# A nanobody against a bacterial ABM domain-containing protein

The target, an ABM domain-containing protein from bacteria: MHTVIRHYSGAGASELAGQISAQAEGVEAGIRSVPGVISYALVKTVDGCISITVCEDKVGADQSVKAAAEFVRDKCTAQASPPVVSEGETVIHFIT

The starting nanobody, numbered sequentially along its chain: EVQLVESGGGLVQAGGSLRLSCVASGIIFEDDAIAWYRQPPGNERDWVATIYGTIILYADSVKGRFTVSRDNAKNTLYLQMNSLEPEDTATYYCWDSEHRIWGQGTLVTVSS

The predicted pose of the binder on its target:
Amino acid sequence: MHTVIRHYSGAGASELAGQISAQAEGVEAGIRSVPGVISYALVKTVDGCISITVCEDKVGADQSVKAAAEFVRDKCTAQASPPVVSEGETVIHFIT
Amino acid sequence: EVQLVESGGGLVQAGGSLRLSCVASGIIFEDDAIAWYRQPPGNERDWVATIYGTIILYADSVKGRFTVSRDNAKNTLYLQMNSLEPEDTATYYCWDSEHRIWGQGTLVTVSS
């Protein structure tokens, strides 16, 4: 089990977060296309956004990162820095 | 009892066209994100296209050549493939995100 966190912040990130939020169904469609995704959260922050993706393995995680990057390239116009990416082994994951 | 069945694969010459079908039974597609994937011989499965509600997404390699459509009355997803190239040779699968199930696949062979 592998978790990937993408964090957009800095100049342009607030505008990008707005564009992503306005197109939430398209983001959902792209992430739902990835069979290895277990769960996904898209979080709007005060100055940008964070996505948290839990996947079965690294392959699913890499596919999810590709899907997210293609969505931003194709559907967004905001001029923002690339996200800071953090990833690792998922130790605890549950839904109540 | 829940299954996806792909059909319409076959041998076709480069530049030709083929239409694939994915028929669902035991589930209703209408509200699900449904994807087409393909697995070239000796390679991993690659994403091709997705339909979710009114949203349709395509991989760069198939944009302008492939078209996804859905017939909700028939619970069927289609993939219209035009301008086929030898690189499109693969087993094509449909995948339902909500139920996390694959079809058995249909083979497409594009000859030069």

All structures and binding outcomes described here were predicted by computation, not measured.

## CDR2 and the target helix

We began with Y52Q/I55A in the nanobody's CDR2. Y52 hydrogen-bonded to target E28 and lay against E28, A29 and R32, while I55 rested on E25, G26 and A29 of the same helix. The result was a predicted loss, so the starting design remained the template, the best design so far. Q52 kept the hydrogen bond and added one to the backbone of A29, but no longer reached R32, and A55 touched only E25. Reduced coverage of the helix probably outweighed the added bond.

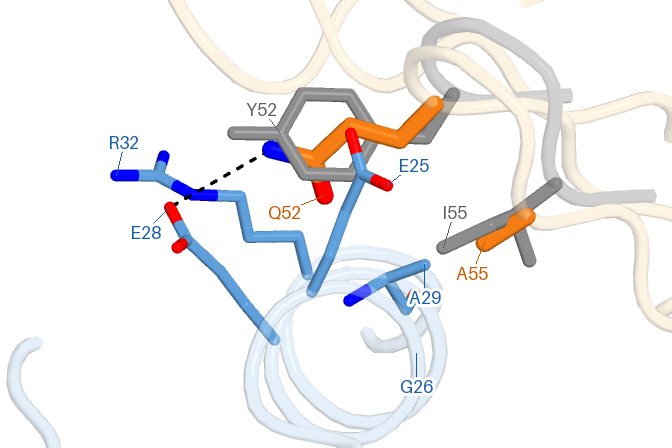
Y52Q/I55A beside target E25, G26, E28, A29 and R32, with old side chains in gray, new ones in orange and target residues in blue. Dashes in these pictures mark polar contacts in a single prediction; the text goes by what most predictions agree on, which may be fewer bonds.

The second step was G53K, at a CDR2 glycine with no lasting contact to the target. It brought a predicted gain and became the template. The lysine formed a salt bridge with target E25, so the benefit likely came from placing a positive charge beside that acid without giving up an existing contact.

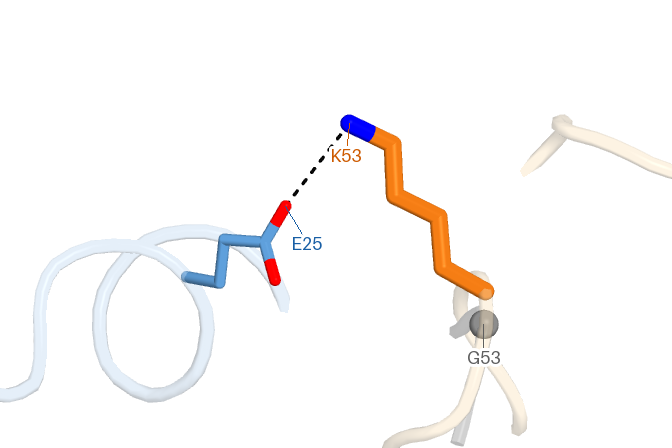
G53K shown with target E25.

## CDR3 and CDR2

Next came K53H/W95S/S97Y. Besides the bridging lysine, this changed CDR3 residues W95, which sat on target S33 and P35, and S97, which lay against target R32. The combination was predicted to be severely damaging, and no reliable binding arrangement emerged. Histidine is mostly uncharged and serine far smaller than tryptophan, while tyrosine may have crowded R32, but their effects could not be separated.

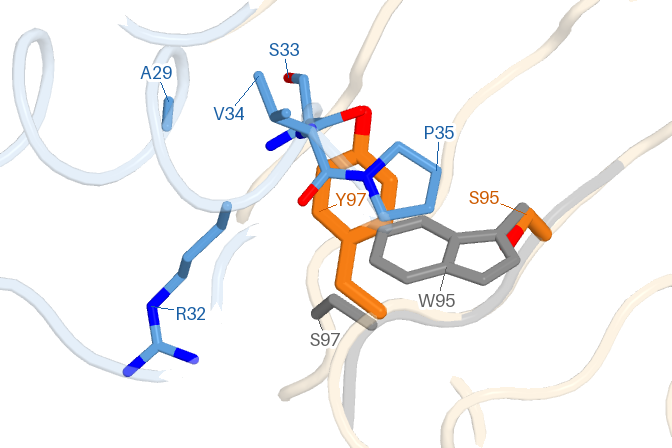
S97Y and W95S, overlaid on the template's pose, with target A29, R32, S33, V34 and P35.

Y52N/W95M/S97Q revisited those CDR3 positions, which faced target R32, S33 and P35, along with the tyrosine spanning E28, A29 and R32. A large predicted loss followed, with the nanobody's placement left uncertain. Two aromatic rings had gone at once, and their smaller replacements may have offered too little surface to hold it.

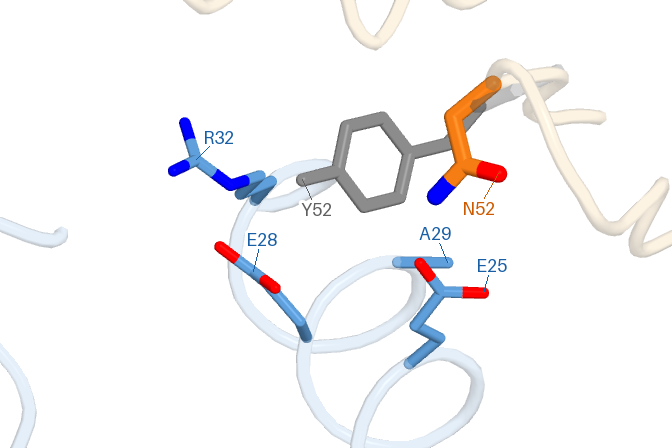
Y52N, overlaid on the template's pose, with target E25, E28, A29 and R32.

With I55G/L57Q, the step concerned the CDR2 residues resting on target E25, G26 and A29. This was predicted to be highly damaging, and the complex could not be modelled with confidence. Small residues such as G26 and A29 leave a flat patch on a helix for a partner to cover. Glycine and polar glutamine were presumably a poor pair for that job.

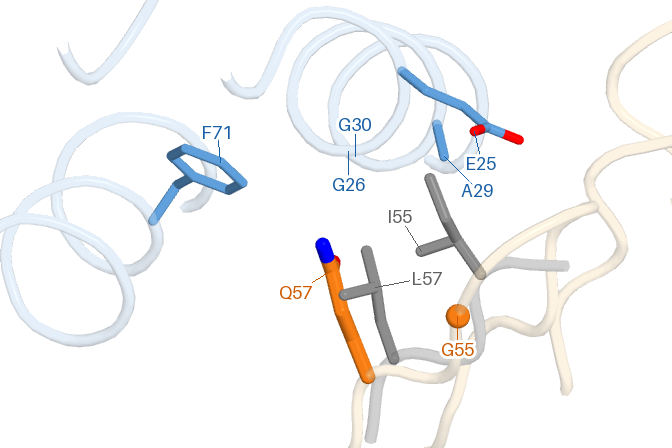
L57Q and I55G near target E25, G26, A29, G30 and F71.

W95V changed only the tryptophan lying on target S33 and P35. On its own it produced a large predicted loss, with no dependable pose. Valine is also hydrophobic, so that property was evidently not enough. The broad indole ring probably mattered, since aromatic faces pack well against proline.

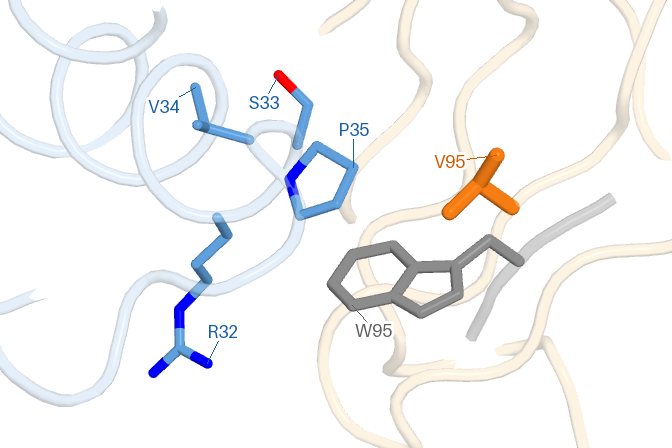
W95V beside target R32, S33, V34 and P35.

## CDR1 and the edge of the interface

In CDR1, A33D replaced an alanine that touched target R32. The mutation was predicted to be severely damaging, and the nanobody found no convincing position. An acid beside an arginine can look attractive, but a salt bridge needs room and suitable geometry. Aspartate may have been squeezed into a space fit for a methyl group, with the target's acidic E28 also nearby.

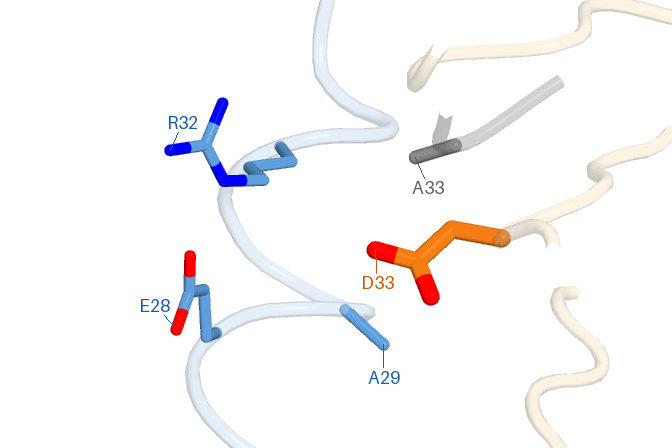
A33D with target E28, A29 and R32.

D31N/T54S/I56T altered one CDR1 and two CDR2 residues, none in steady contact with the target. Together they were predicted to be advantageous, and all three entered the template. The new residues made no steady contacts either, so the interface did not explain the gain. An effect on loop shape or overall charge was possible.

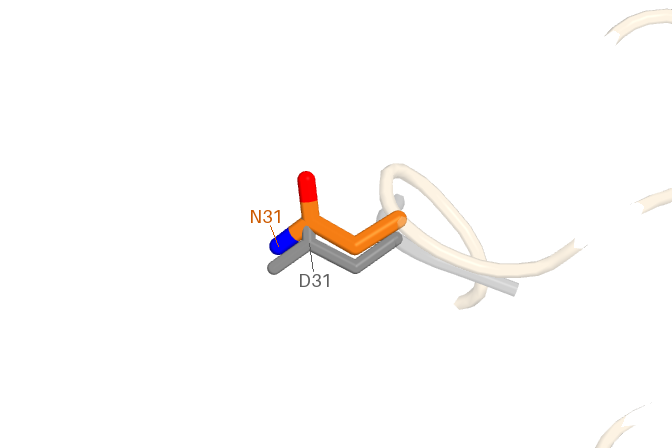
D31N, with no target residue close enough to be drawn.

## The middle of the interface

The next step, T50V/Y52V/L57Y, involved T50, which touched and hydrogen-bonded to target S33, Y52, on E28, A29 and R32, and L57, on A29. It gave a large predicted loss and no trustworthy complex. Neither valine could supply a side-chain hydrogen bond, and tyrosine added bulk at 57. Any of these might have disturbed the fit.

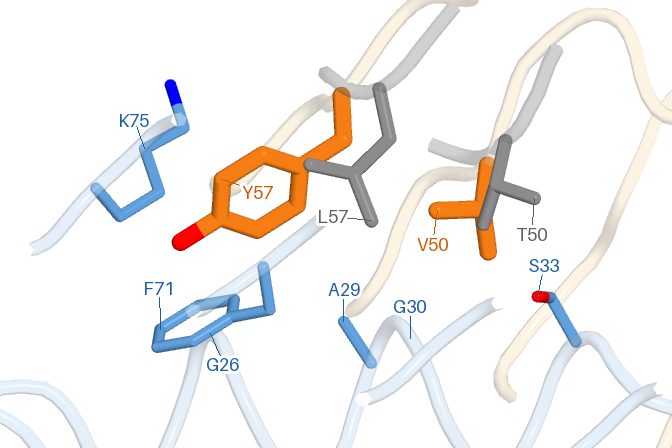
L57Y and T50V near target G26, A29, G30, S33, F71 and K75.

In Y52F/L57K/W95Y, the residues changed were the tyrosine bonded to target E28, the leucine on A29 and the tryptophan on P35. The set was predicted to be highly damaging, leaving the binding geometry unresolved. Both aromatic positions stayed aromatic, but 52 lost its hydroxyl, 95 shrank and 57 became charged. This step alone could not say which mattered most.

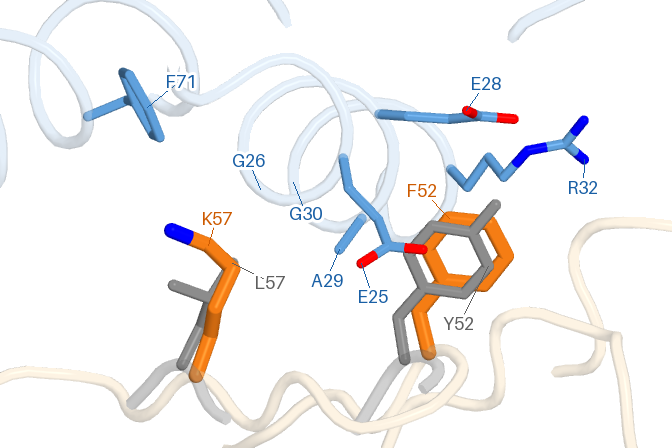
Y52F and L57K with target E25, G26, E28, A29, G30, R32 and F71.

A35L/K53H/W95M combined a mutation at the nanobody's A35, which had no regular target contact, with changes to the lysine paired with target E25 and the tryptophan on P35. The predicted loss was large. L35 and framework W47 now touched target S33, and S97 traded its packing on R32 for a hydrogen bond to that residue's backbone. H53 touched E25 without a salt bridge. M95 held no steady contact, and the nanobody's R100 and W102 both let go of target P35, suggesting that the grip around the proline had loosened.

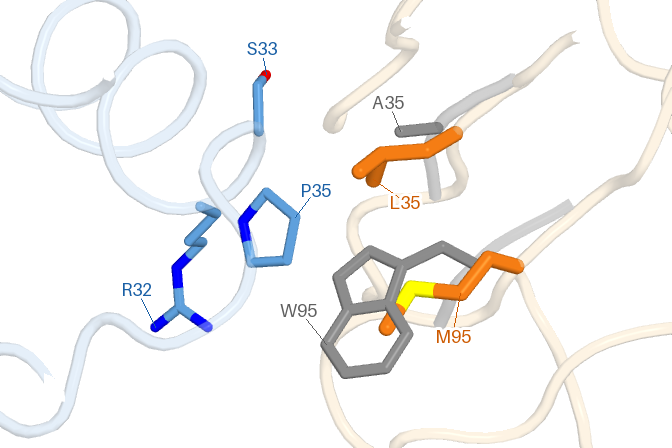
W95M and A35L beside target R32, S33 and P35.

We then saw L57K by itself, replacing the leucine on target A29. This single mutation was predicted to be severely damaging. The lysine still touched A29 and even reached G30, but it found no acidic partner. Holding a charge against this flat, uncharged patch, with target K75 nearby, probably cost more than the extra contact returned.

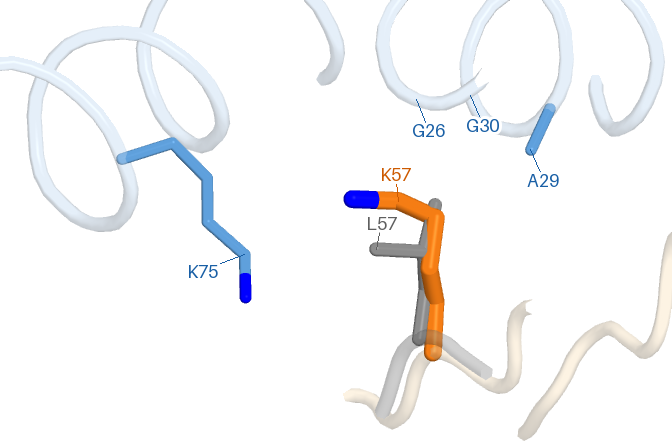
L57K with target G26, A29, G30 and K75.

A35V/L57K/E98D changed the same leucine on target A29, the nanobody's non-contacting A35, and CDR3 residue E98, which formed a salt bridge with target R32. The outcome was a large predicted loss. D98 preserved the bridge, V35 reached target S33, K53 settled against E25, and K57 again lay on A29 and G30, while I55 slipped off G26. Framework D60 also left the like charges of target E70 and D74. Given the previous step, L57K could have accounted for the loss.

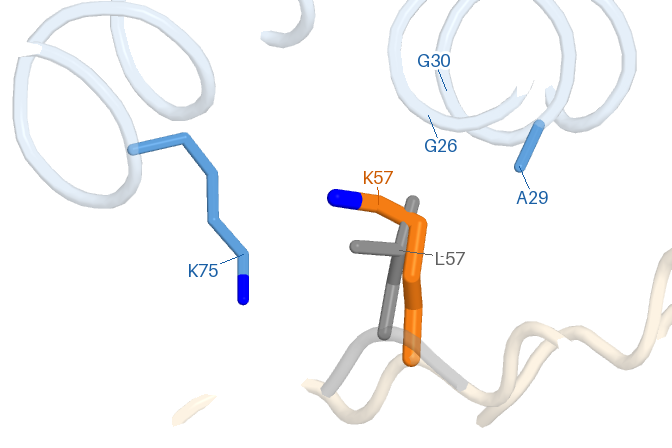
L57K, in the A35V/L57K/E98D variant, with target G26, A29, G30 and K75.

T50N/Y52N/S97P replaced the nanobody's hydrogen-bonding partners for target S33 and E28, plus the serine against R32. It was predicted to be highly damaging, and no clear binding mode remained. Asparagine can make hydrogen bonds, but its shape differs from threonine's and its reach falls well short of tyrosine's. Proline may also have distorted CDR3.

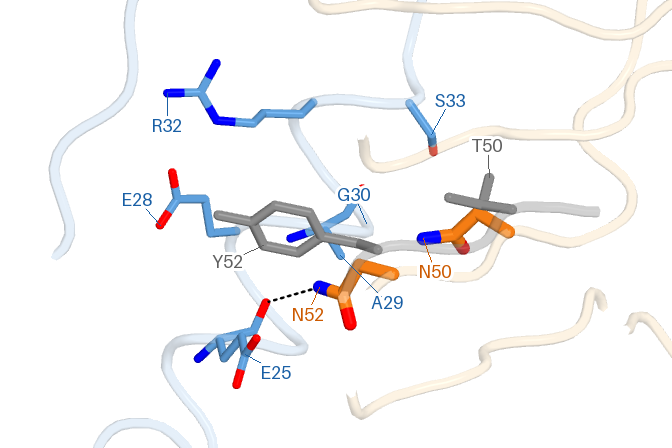
Y52N and T50N near target E25, E28, A29, G30, R32 and S33.

## Along the helix from E25 to R32

K53D/I55R changed the lysine bridging to target E25 and the isoleucine resting on E25 and G26. A large predicted loss resulted, with no credible pose. Aspartate likely turned attraction to E25 into repulsion, and a positive charge at 55 did not compensate.

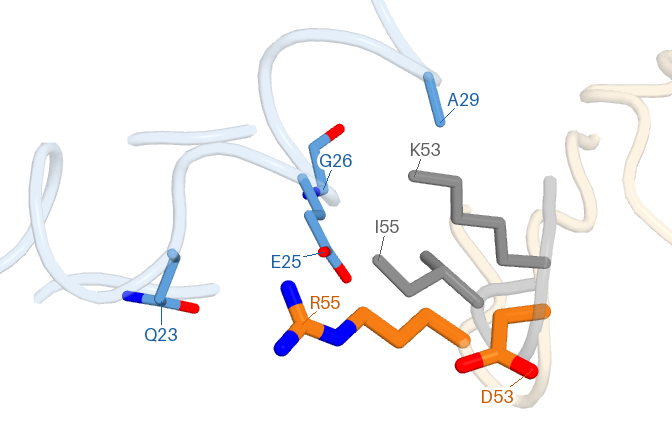
I55R and K53D with target Q23, E25, G26 and A29.

In L57H/S97Q, the residues replaced had been touching target A29 and R32, respectively. The pair was predicted to be severely damaging, and the nanobody could not be placed reliably. A polar ring at 57 may have suited the flat patch poorly, and glutamine may have been too long for the space beside R32.

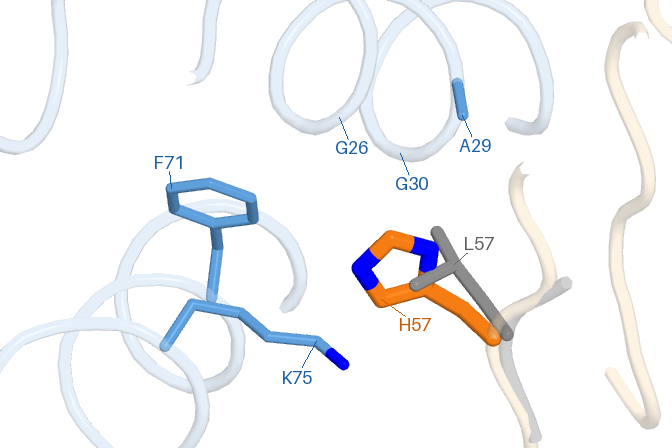
L57H, overlaid on the template's pose, with target G26, A29, G30, F71 and K75.

I55K changed only the isoleucine on target E25 and G26. It gave a predicted loss, though a smaller one than in the previous step. K55 touched the same residues, and Y52 and K53 gained packing against E25, but the new lysine formed no salt bridge. Position 55 seemed to call for nonpolar surface rather than another positive charge.

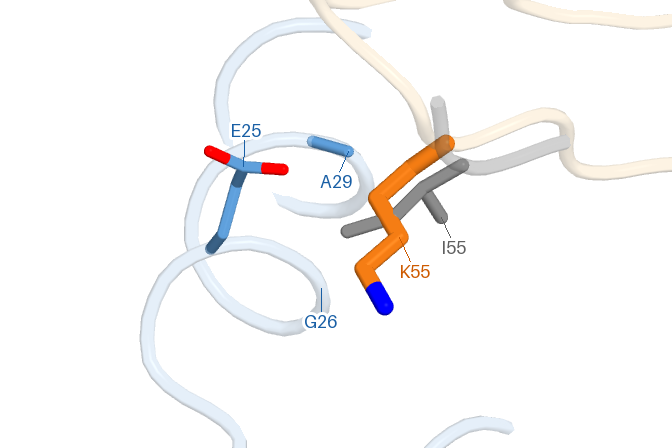
I55K beside target E25, G26 and A29.

I55W/E98A replaced that isoleucine on target E25 and G26, along with the glutamate paired with target R32. This was predicted to be advantageous and became the template. W55 kept E25 and G26 and extended to Q23 and to F71 on another helix, while K53 packed against E25. A98 had no steady contact, so the bridge to R32 was gone. The wider reach of tryptophan was a plausible source of the gain, although neither mutation was tried alone.

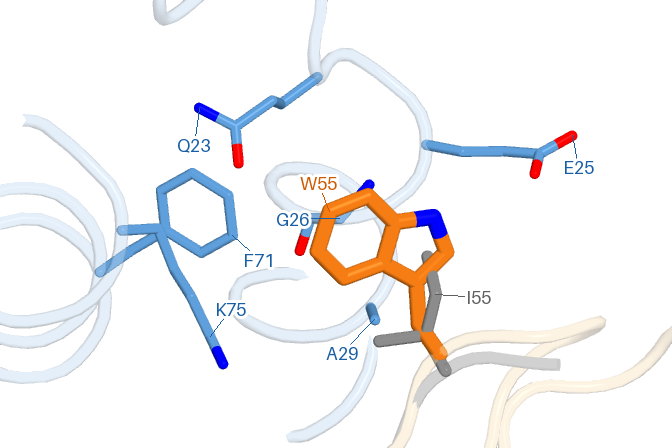
I55W with target Q23, E25, G26, A29, F71 and K75.

## What the target wants from a binder

The best design carried D31N/G53K/T54S/I55W/I56T/E98A. It showed a large predicted gain over the start, with a confidently modelled interface.

Its sequence was: EVQLVESGGGLVQAGGSLRLSCVASGIIFENDAIAWYRQPPGNERDWVATIYKSWTLYADSVKGRFTVSRDNAKNTLYLQMNSLEPEDTATYYCWDSAHRIWGQGTLVTVSS

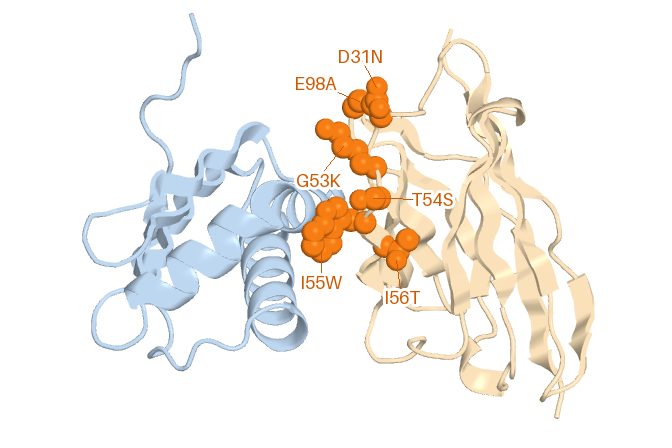
The whole final complex, with the target in pale blue, the nanobody in pale orange and side chains that differ from the start as orange spheres.

The predictions favored covering the target helix from Q23 to S33 and the loop around P35. On the nanobody, that meant lysine at 53 to pair with target E25, a large hydrophobic residue at 55 to span G26 and reach F71, and leucine at 57 on A29. Tryptophan at 95 was favored over target S33, V34 and P35, and alanine at 33 against R32. T50, Y52 and S97 were changed only in combinations, all predicted losses, which gave weaker support for keeping their contacts with target S33, E28 and R32.

Other modelled contacts went untested. The nanobody's Y37 and W102 flanked target P35, its R100 bonded to that loop's backbone and paired with E56, and its D60 and K63 paired with target R73 and D74. The salt bridge from position 98 appeared dispensable, at least alongside W55.

The predictions argued against shrinking the nanobody's W95, putting aspartate at 33, or placing lysine at 55 or 57. They favored a charge where it met a partner, as at 53, and well-fitted nonpolar side chains over the target's glycine, alanine and proline.